# Binding an acidic strand edge on a Chloroflexota lactamase

This site poses two chemical problems at once. An exposed strand edge offers backbone hydrogen bonds, while the surface around it mixes glutamates and an arginine with aromatic rings. A binder has to pair with the strand and accommodate those charges without leaving them buried and unpartnered.

The target, a Chloroflexota lactamase or possibly one domain of it: MEISWLGHSCFLIKGKEKTIITDPCHPDLGYRLGEPKADIVTVSHFHAGHSYIEGLANDPRLIKSPGEYEIGGTFVAGVASFHDDKKGEIRGKNTIYIIEIDDVTLCHLGDLGHPLDSHLIEEIGDIGILLLPVGEVSTISIDTAMEIVRQLEPPIVVPMHYKTKAFAGNLSPVDKFLDAMRIKELEAKPKLSVTSSSLPSSTQTIVLSHL

The starting 77-residue minibinder: MTKKEKEELRKQAKKILKDPSIKELSLGGITLEVKRDKDGIIVLSNNDKKLRKSFKEYRKVLYDVFGKNYIFIAPYD

Co-folded model of the target and the binder:
């Protein structure tokens, strides 16, 4: 399967049978979505930067809440969480999505606002690719992001939800996360192509350029 | 799931394939709605906590019978 980053927390995930878009972002954030087509759209929460389904070229199946969903052999689990560390009192609910496509499991944390406890770690399970918010501000701190990587031990980490030149808002740049992870030089890739057999044996961080 | 529960689920799924008038599927005393559209067979569950731990096994059994024309929807809220 192939992953492209459309900006913020929006990924285009192309499998053999199905195409998934995560958290489609509003153009006011500074990214050009380009009216992509998908079979499935996932929405972690209903803030303007994560739920712009009107920007899609078609009418995909919408997954917007915790639960279990299967569309033509592609599986999505939504796990309940919060967009803050006050049980949603400040920023509301957040859905973590676990996506099984082409025998690869992705975890999209959305705008997670708190650390993972043992219950959430068990519910997430073993994953191949972690899509991790590293922009701080309205999401987890860098220290918490690093702890999540240690807890889940994903073969691949893809940072998301961080400041770029295109982004209109205020977030930490990806360099802050990379420095904390002690990654000195990393060239952004336009795409990530993986199979279950091509996953690395130990955690690698891969930065994607947005389209 | 027990072997007996898996066998009963396969039997129900096979009947659903053959008979378009069947609009329900029973799992452990829980009734799931069955719909059909241009995209295939849709199995709907409404927020049943009793089924959460077993949904993976149920999906595998249903997928084995229904194939790629199968949609499962089980929101928890």
């Amino acid at each position: 399967m192939e992953i492209s980053w459309l900006g913020h927390s929006c990924f285009l995930i192309k499998g053999k049978e199905k195409t998934i878009i995560t958290d489609p972002c509003h153009p006011d954030l500074g990214y050009r979505l380009g009216e992509p087509k998908a079979d499935i759209v996932t929405v972690s929460h209903f803030h303007a930067g994560h739920s712009y389904i009107e920007g899609l070229a078609n009418d995909p199946r919408l997954i917007k809440s915790p639960g279990e969903y299967e569309i033509g052999g592609t599986f999505v689990a939504g796990v309940a969480s919060f967009h803050d560390d006050k049980k949603g009192e400040i920023r509301g609910k957040n859905t973590i999505y676990i996506i099984e496509i082409d025998d690869v499991t992705l975890c999209h944390l959305g705008d997670l606002g708190h650390p993972l406890d043992s219950h959430l770690i068990e519910e997430i399970g073993d994953i191949g690719i972690l899509l991790l918010p590293v922009g701080e501000v309205s999401t987890i701190s860098i220290d918490t992001a690093m702890e999540i990587v240690r807890q889940l031990e994903p073969p691949i980490v893809v940072p998301m939800h961080y400041k770029t030149k295109a982004f209109a808002g205020n977030l930490s740049p990806v360099d802050k996360f990379l420095d904390a992870m002690r990654i000195k030089e990393l060239e952004a890739k336009p795409k990530l192509s993986v199979t279950s057999s091509s996953l690395p044996s130990s955690t690698q961080t891969i930065v994607l350029s947005h389209l | 799931m027990t072997k007996k529960e898996k066998e009963e689920l396969r039997k129900q799924a096979k009947k659903i394939l053959k008979d378009p008038s069947i609009k329900e599927l029973s799992l452990g005393g829980i009734t799931l709605e069955v719909k059909r559209d241009k995209d295939g067979i849709i199995v709907l569950s409404n927020n049943d906590k009793k089924l959460r731990k077993s949904f993976k096994e149920y999906r595998k059994v249903l997928y084995d019978v229904f194939g790629k024309n199968y949609i499962f929807i089980a929101p928890y809220d």

All structures and outcomes here are computed predictions, and none comes from an assay.

In the starting model, binder residues 70, 72, 74 and 76 form backbone hydrogen bonds with target G72, E70, E68 and P66, respectively. From the binder's second helix, R59 forms salt bridges with target E68 and E70. On the flanks, binder D37 and D39 pair with target R61, and binder K68 with target E17. Each step mutates the incumbent, the best design so far. Mutations always refer to the binder, and they come in pairs, so neither can be judged alone.

## 1. K56F+R59I

K56F+R59I is predicted to hurt binding badly. Both positions lie in the second helix, where K56 only grazes target E100 but R59 pairs with target E68 and E70 and rests on F75. The variant has no reliable pose, so its contacts are unknown. Replacing two positive charges with hydrophobes plausibly suits this acidic patch poorly.

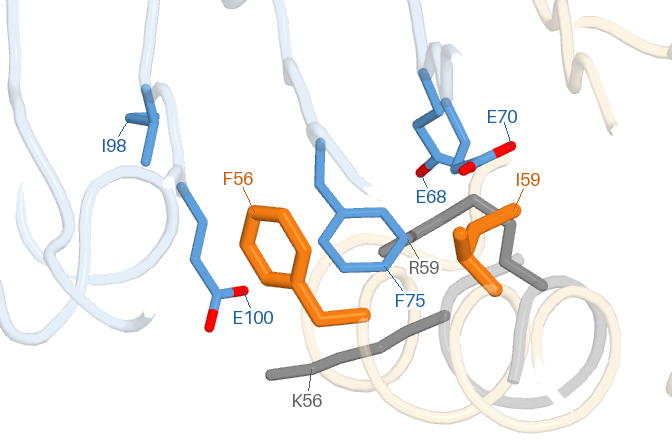
R59I and K56F near target E68, E70, F75 and E100, with old side chains gray, new ones orange and target residues blue. These views use one predicted model apiece and draw its polar contacts as dashes; a bond that most other predictions lack is treated as absent in the text.

## 2. I42W+K68S

I42W+K68S is flagged for a predicted affinity loss. I42, in the third strand, has little contact with target R61, while loop residue K68 forms a salt bridge with target E17. Serine cannot supply that charge, and tryptophan adds considerable bulk. Either could matter, but the model settles on no trustworthy placement.

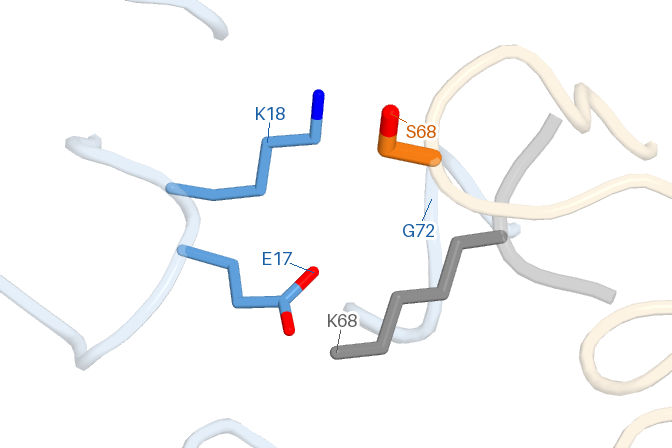
K68S beside target E17, K18 and G72.

## 3. Y70L+F72L

The computed verdict on Y70L+F72L is a greatly improved binder, and it becomes the incumbent. Both leucines, in the pairing strand, keep the backbone bonds to target G72 and E70, and L70 still lies against E70.

The differences appear elsewhere. Binder F55 gains packing on target F75 and binder R59 gains a salt bridge with target E100, while binder I71 loses contact with target I71. The smaller side chains may let the helix settle more favorably against the target.

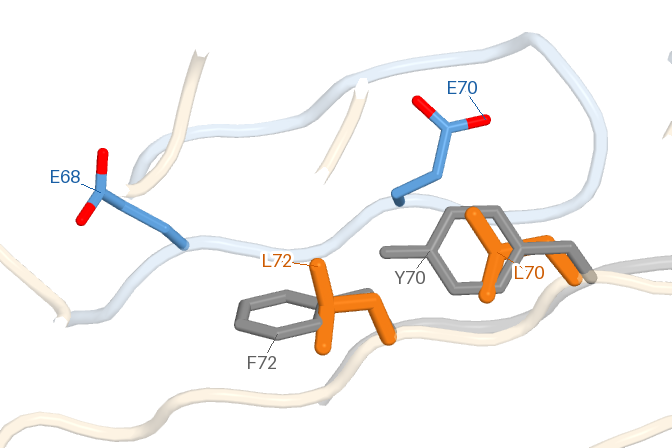
Y70L and F72L with target E68 and E70.

## 4. D39Y+I42M

D39Y+I42M is predicted to bind the target less well than the incumbent. Loop residue D39 gives up its salt bridge with target R61 for a tyrosine that scarcely reaches it. M42 stays as peripheral as the isoleucine, making the lost charge pair the likelier cause.

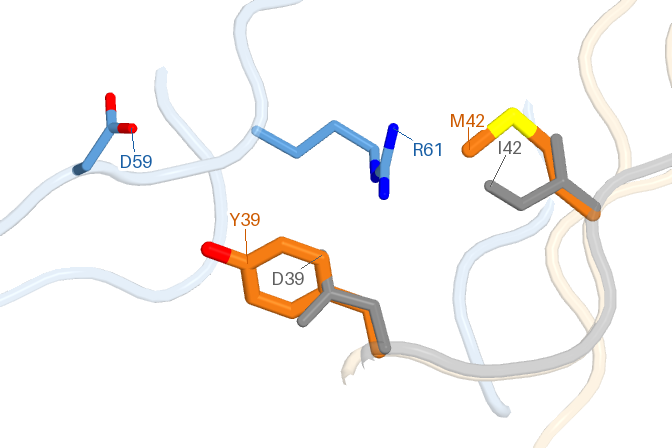
D39Y and I42M near target D59 and R61.

## 5. A74R+P75L

In the A74R+P75L variant, the modelled interaction weakens. At the end of the pairing strand, R74 keeps the backbone bond to target E68 and adds a salt bridge to it. L75 packs against target Y69, which proline only brushed. However, binder Y76 loses its hydrogen bond to E68, so the arginine may be displacing a useful partner.

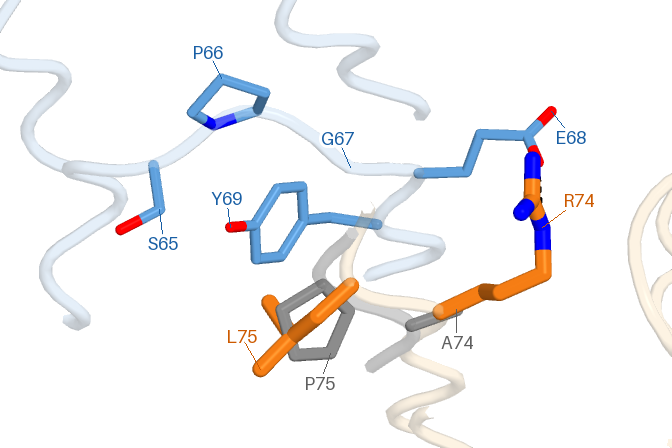
A74R and P75L along target S65 through Y69.

## 6. L72F+Y76S

L72F+Y76S hurts predicted binding. In the terminal loop, S76 keeps the backbone bond to target P66 and adds a hydrogen bond to the G67 backbone. It gives up tyrosine's packing on target P66, G67 and E68, along with the hydrogen bond to E68.

The restored F72 still pairs with target E70, but binder R59 loses its bridge to target E100. Both the missing ring and the bulkier strand may contribute.

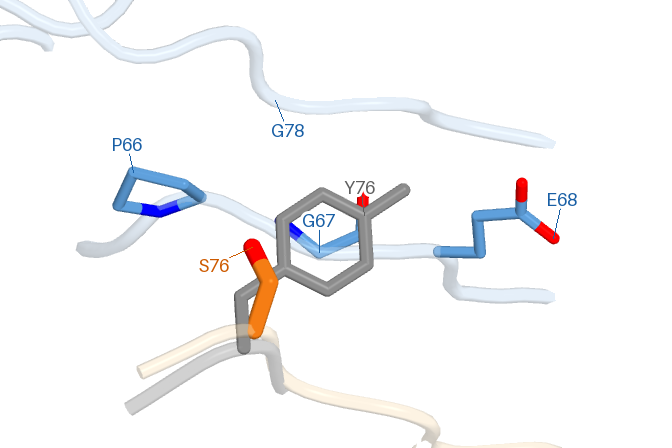
Y76S with target P66, G67, E68 and G78.

## 7. R59F+I71L

R59F+I71L draws a flag for a large predicted affinity loss. F59 still lies against target E70, but the salt bridges to E70 and E100 and the contact with F75 disappear. In the strand, L71 keeps its contact with target R61 and adds target I71. Binder Y63, K68 and L70 each lose a packing contact. Leaving two glutamates without their arginine probably outweighs any added packing.

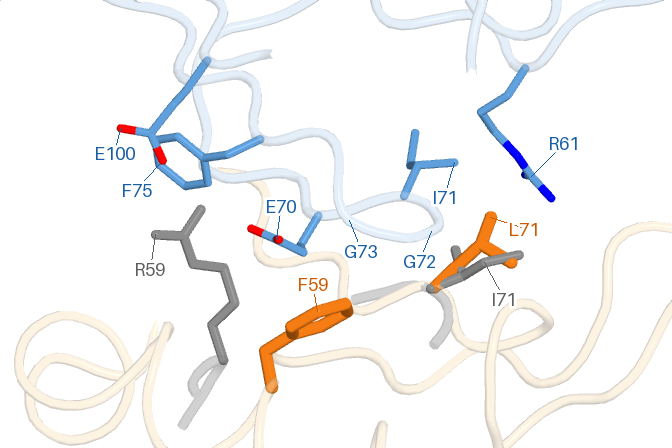
R59F and I71L among target R61, E70, I71, F75 and E100.

## 8. R52K+F55M

The predicted verdict on R52K+F55M is an impaired binder. In the helix, R52 only skims target E68, whereas K52 forms a salt bridge with target E123. M55 keeps phenylalanine's contact with target E68 but loses F75, and binder Y63 slips off target G72. The aromatic contact may be worth more than the outlying charge pair.

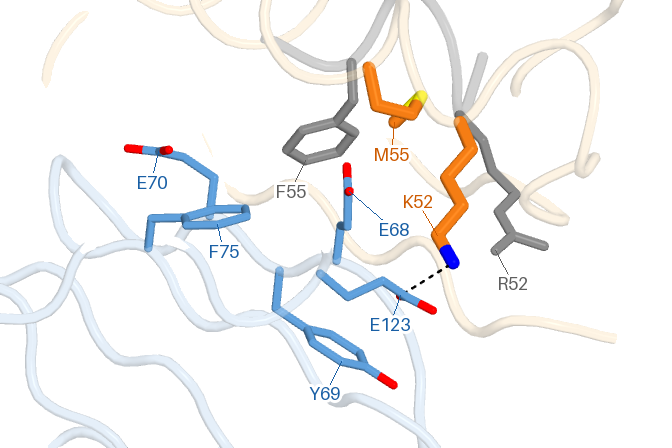
F55M and R52K near target E68, E70, F75 and E123.

## 9. I42L+R59Y

Against this target, I42L+R59Y is expected to be a far worse binder than the incumbent. Y59 packs on target E70 and G73 and hydrogen-bonds to the G73 backbone, but replaces neither of arginine's salt bridges. L42 makes no persistent contact. Binder D39 also loses target R61, and binder Y63 loses target G72 and G73. As in step 7, a ring seems a poor substitute for the charge.

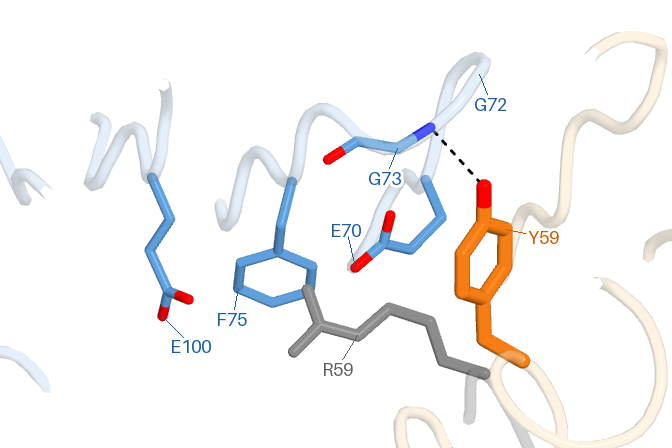
R59Y with target E70, G72, G73, F75 and E100.

## 10. L70F+A74S

With L70F+A74S, the computed interaction is weaker. Both strand positions keep their backbone bonds, and F70 packs on target E70 as leucine does. Binder F55 gains target Y69, but binder R59 loses target E100. That bridge also disappears in step 6, suggesting that an aromatic at either 70 or 72 disturbs it, though neither mutation is isolated.

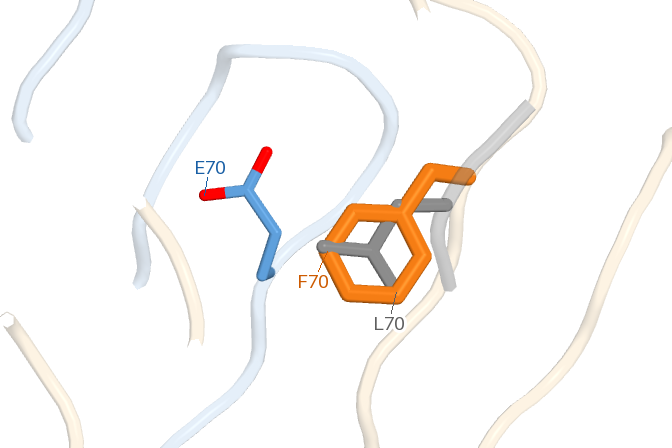
L70F beside target E70.

## 11. I71Y+A74E

I71Y+A74E sharply hurts predicted binding. Y71 keeps the contact with target R61 and adds target I71. E74 keeps its backbone bond but presses against target E68, where like charges probably repel. The helix appears to shift, with binder F55 trading its packing on target E68 and F75 for a backbone hydrogen bond to E68. Binder D39 also loses its bridge to target R61.

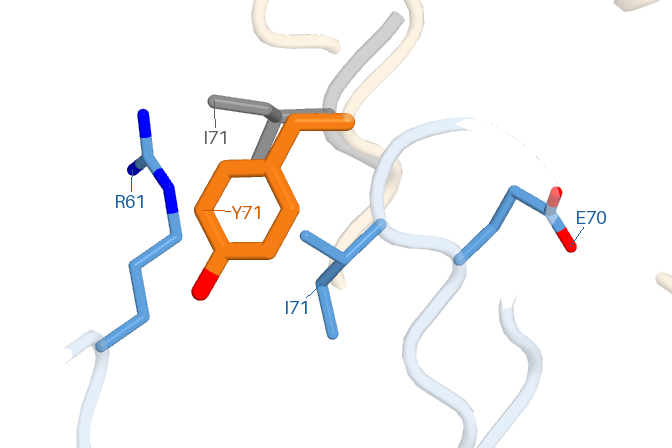
I71Y with target R61, E70 and I71.

## 12. I71D+A74H

The flag on I71D+A74H is a predicted loss of affinity. D71 replaces isoleucine's packing on target R61 with a salt bridge and touches target I71. Binder D39 loses its own bridge to R61, so one charge pair merely replaces another. H74 adds packing and a hydrogen bond to target E68, but these bring no net gain, perhaps because aspartate suits a strand poorly.

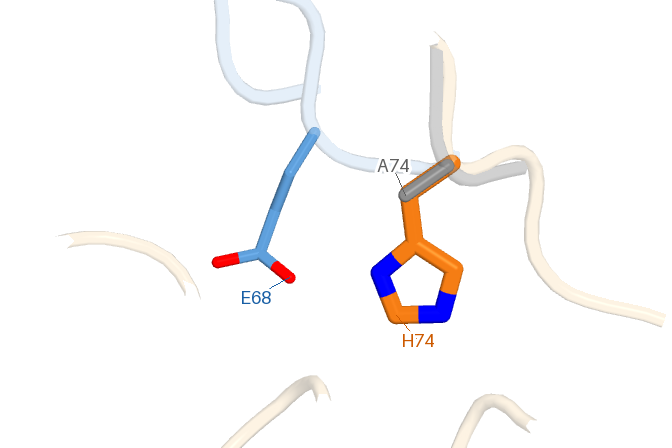
A74H against target E68.

## 13. I42V+P75N

The computed verdict on I42V+P75N is an improved binder, which becomes the incumbent. Like the residues they replace, V42 only grazes target R61, and N75 only brushes target S65, P66, G67 and Y69. The contacts do not explain the gain. Removing proline might relax the end of the strand, but the leucine in step 5 brings no overall benefit.

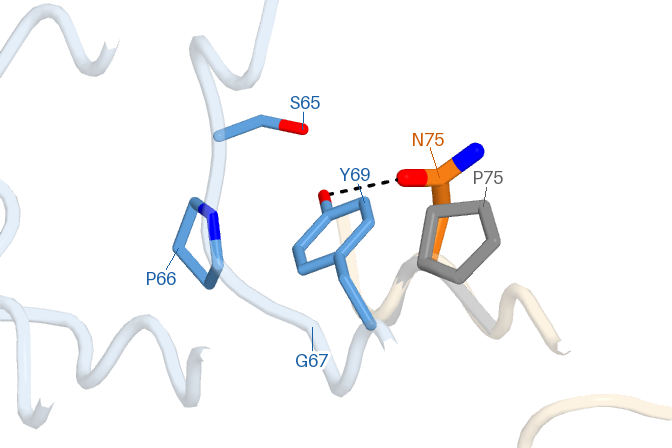
P75N near target S65, P66, G67 and Y69.

## 14. K68P+A74V

K68P+A74V is modelled as a much worse binder than the incumbent. P68 loses the packing and salt bridge with target E17 and makes only a glancing contact with G72. V74 retains the backbone bond to target E68 and adds nothing. The missing charge and proline's constraint on the loop are plausible causes, though valine's bulk may also count.

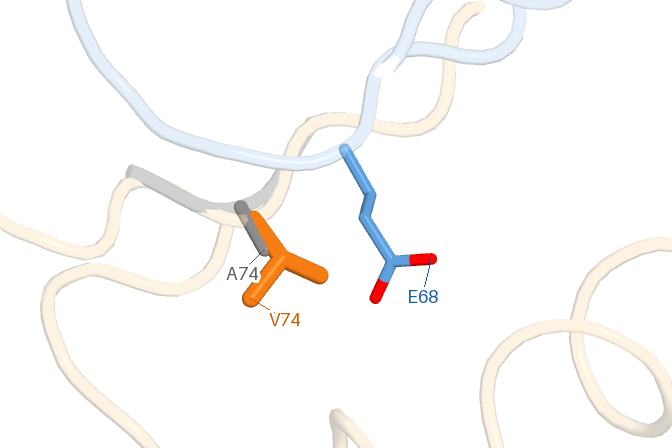
A74V beside target E68.

## 15. R59Q+K68R

In the R59Q+K68R variant, the predicted interaction weakens. R68 preserves lysine's contacts with target E17. Q59 packs on and hydrogen-bonds to target E70, but loses both salt bridges and the F75 contact. Binder K56 picks up target E100, apparently without fully compensating. A neutral polar side chain seems to do only part of arginine's job.

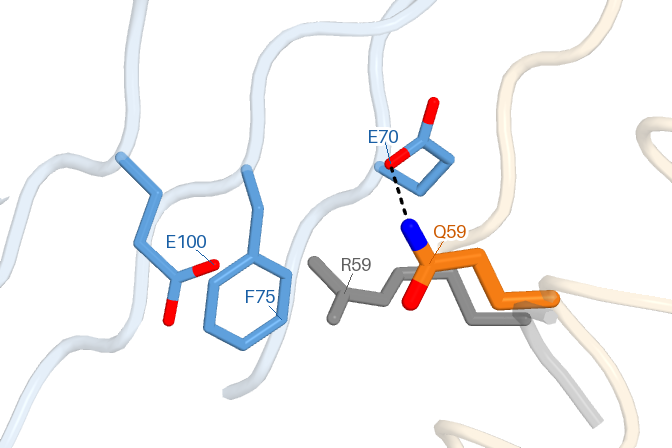
R59Q with target E70, F75 and E100.

## The resulting design

The best design comes from step 13 and carries I42V+Y70L+F72L+P75N. It is predicted to bind far better than the start, with a confidently modelled interface.

Its sequence: MTKKEKEELRKQAKKILKDPSIKELSLGGITLEVKRDKDGIVVLSNNDKKLRKSFKEYRKVLYDVFGKNLILIANYD

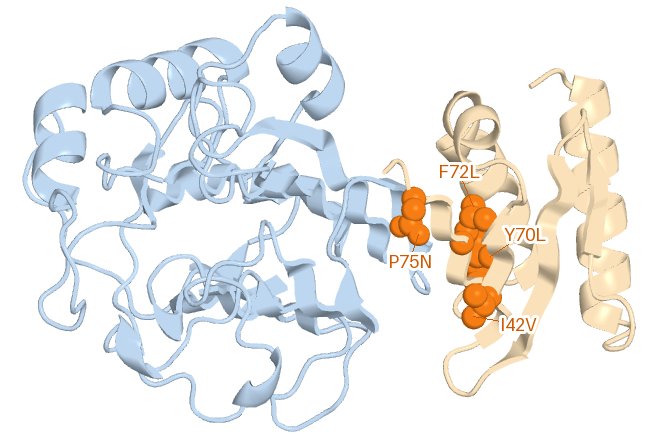
The final complex, with the target pale blue, the binder pale orange and side chains that differ from the start as orange spheres.

## What this target wants

The predictions favor a binder strand that pairs with the target's P66–G72 edge through positions 70, 72, 74 and 76. Leucines at 70 and 72 fare better than aromatics, I71 rests on target R61, and I73 rests on target Y69. Alanine is the safest choice at 74, since every variant with a larger residue there loses ground, albeit alongside a second mutation. Y76 supplies both packing and a hydrogen bond to target E68. V42 and N75 help as a pair, for unclear reasons.

On the helix, the models favor R59 bridging target E70 and E100, with F55 against target F75 and Y63 against target G73. Binder R52 also reaches target E123 in the final model. The flanks call for complementary charges: acidic D37 and D39 for target R61, and a basic residue at 68 for target E17.

The predictions argue against hydrophobic or neutral replacements for R59, removing the flanking charges, and placing an acid against target E68. A new contact also deserves caution when it comes at the expense of an established one.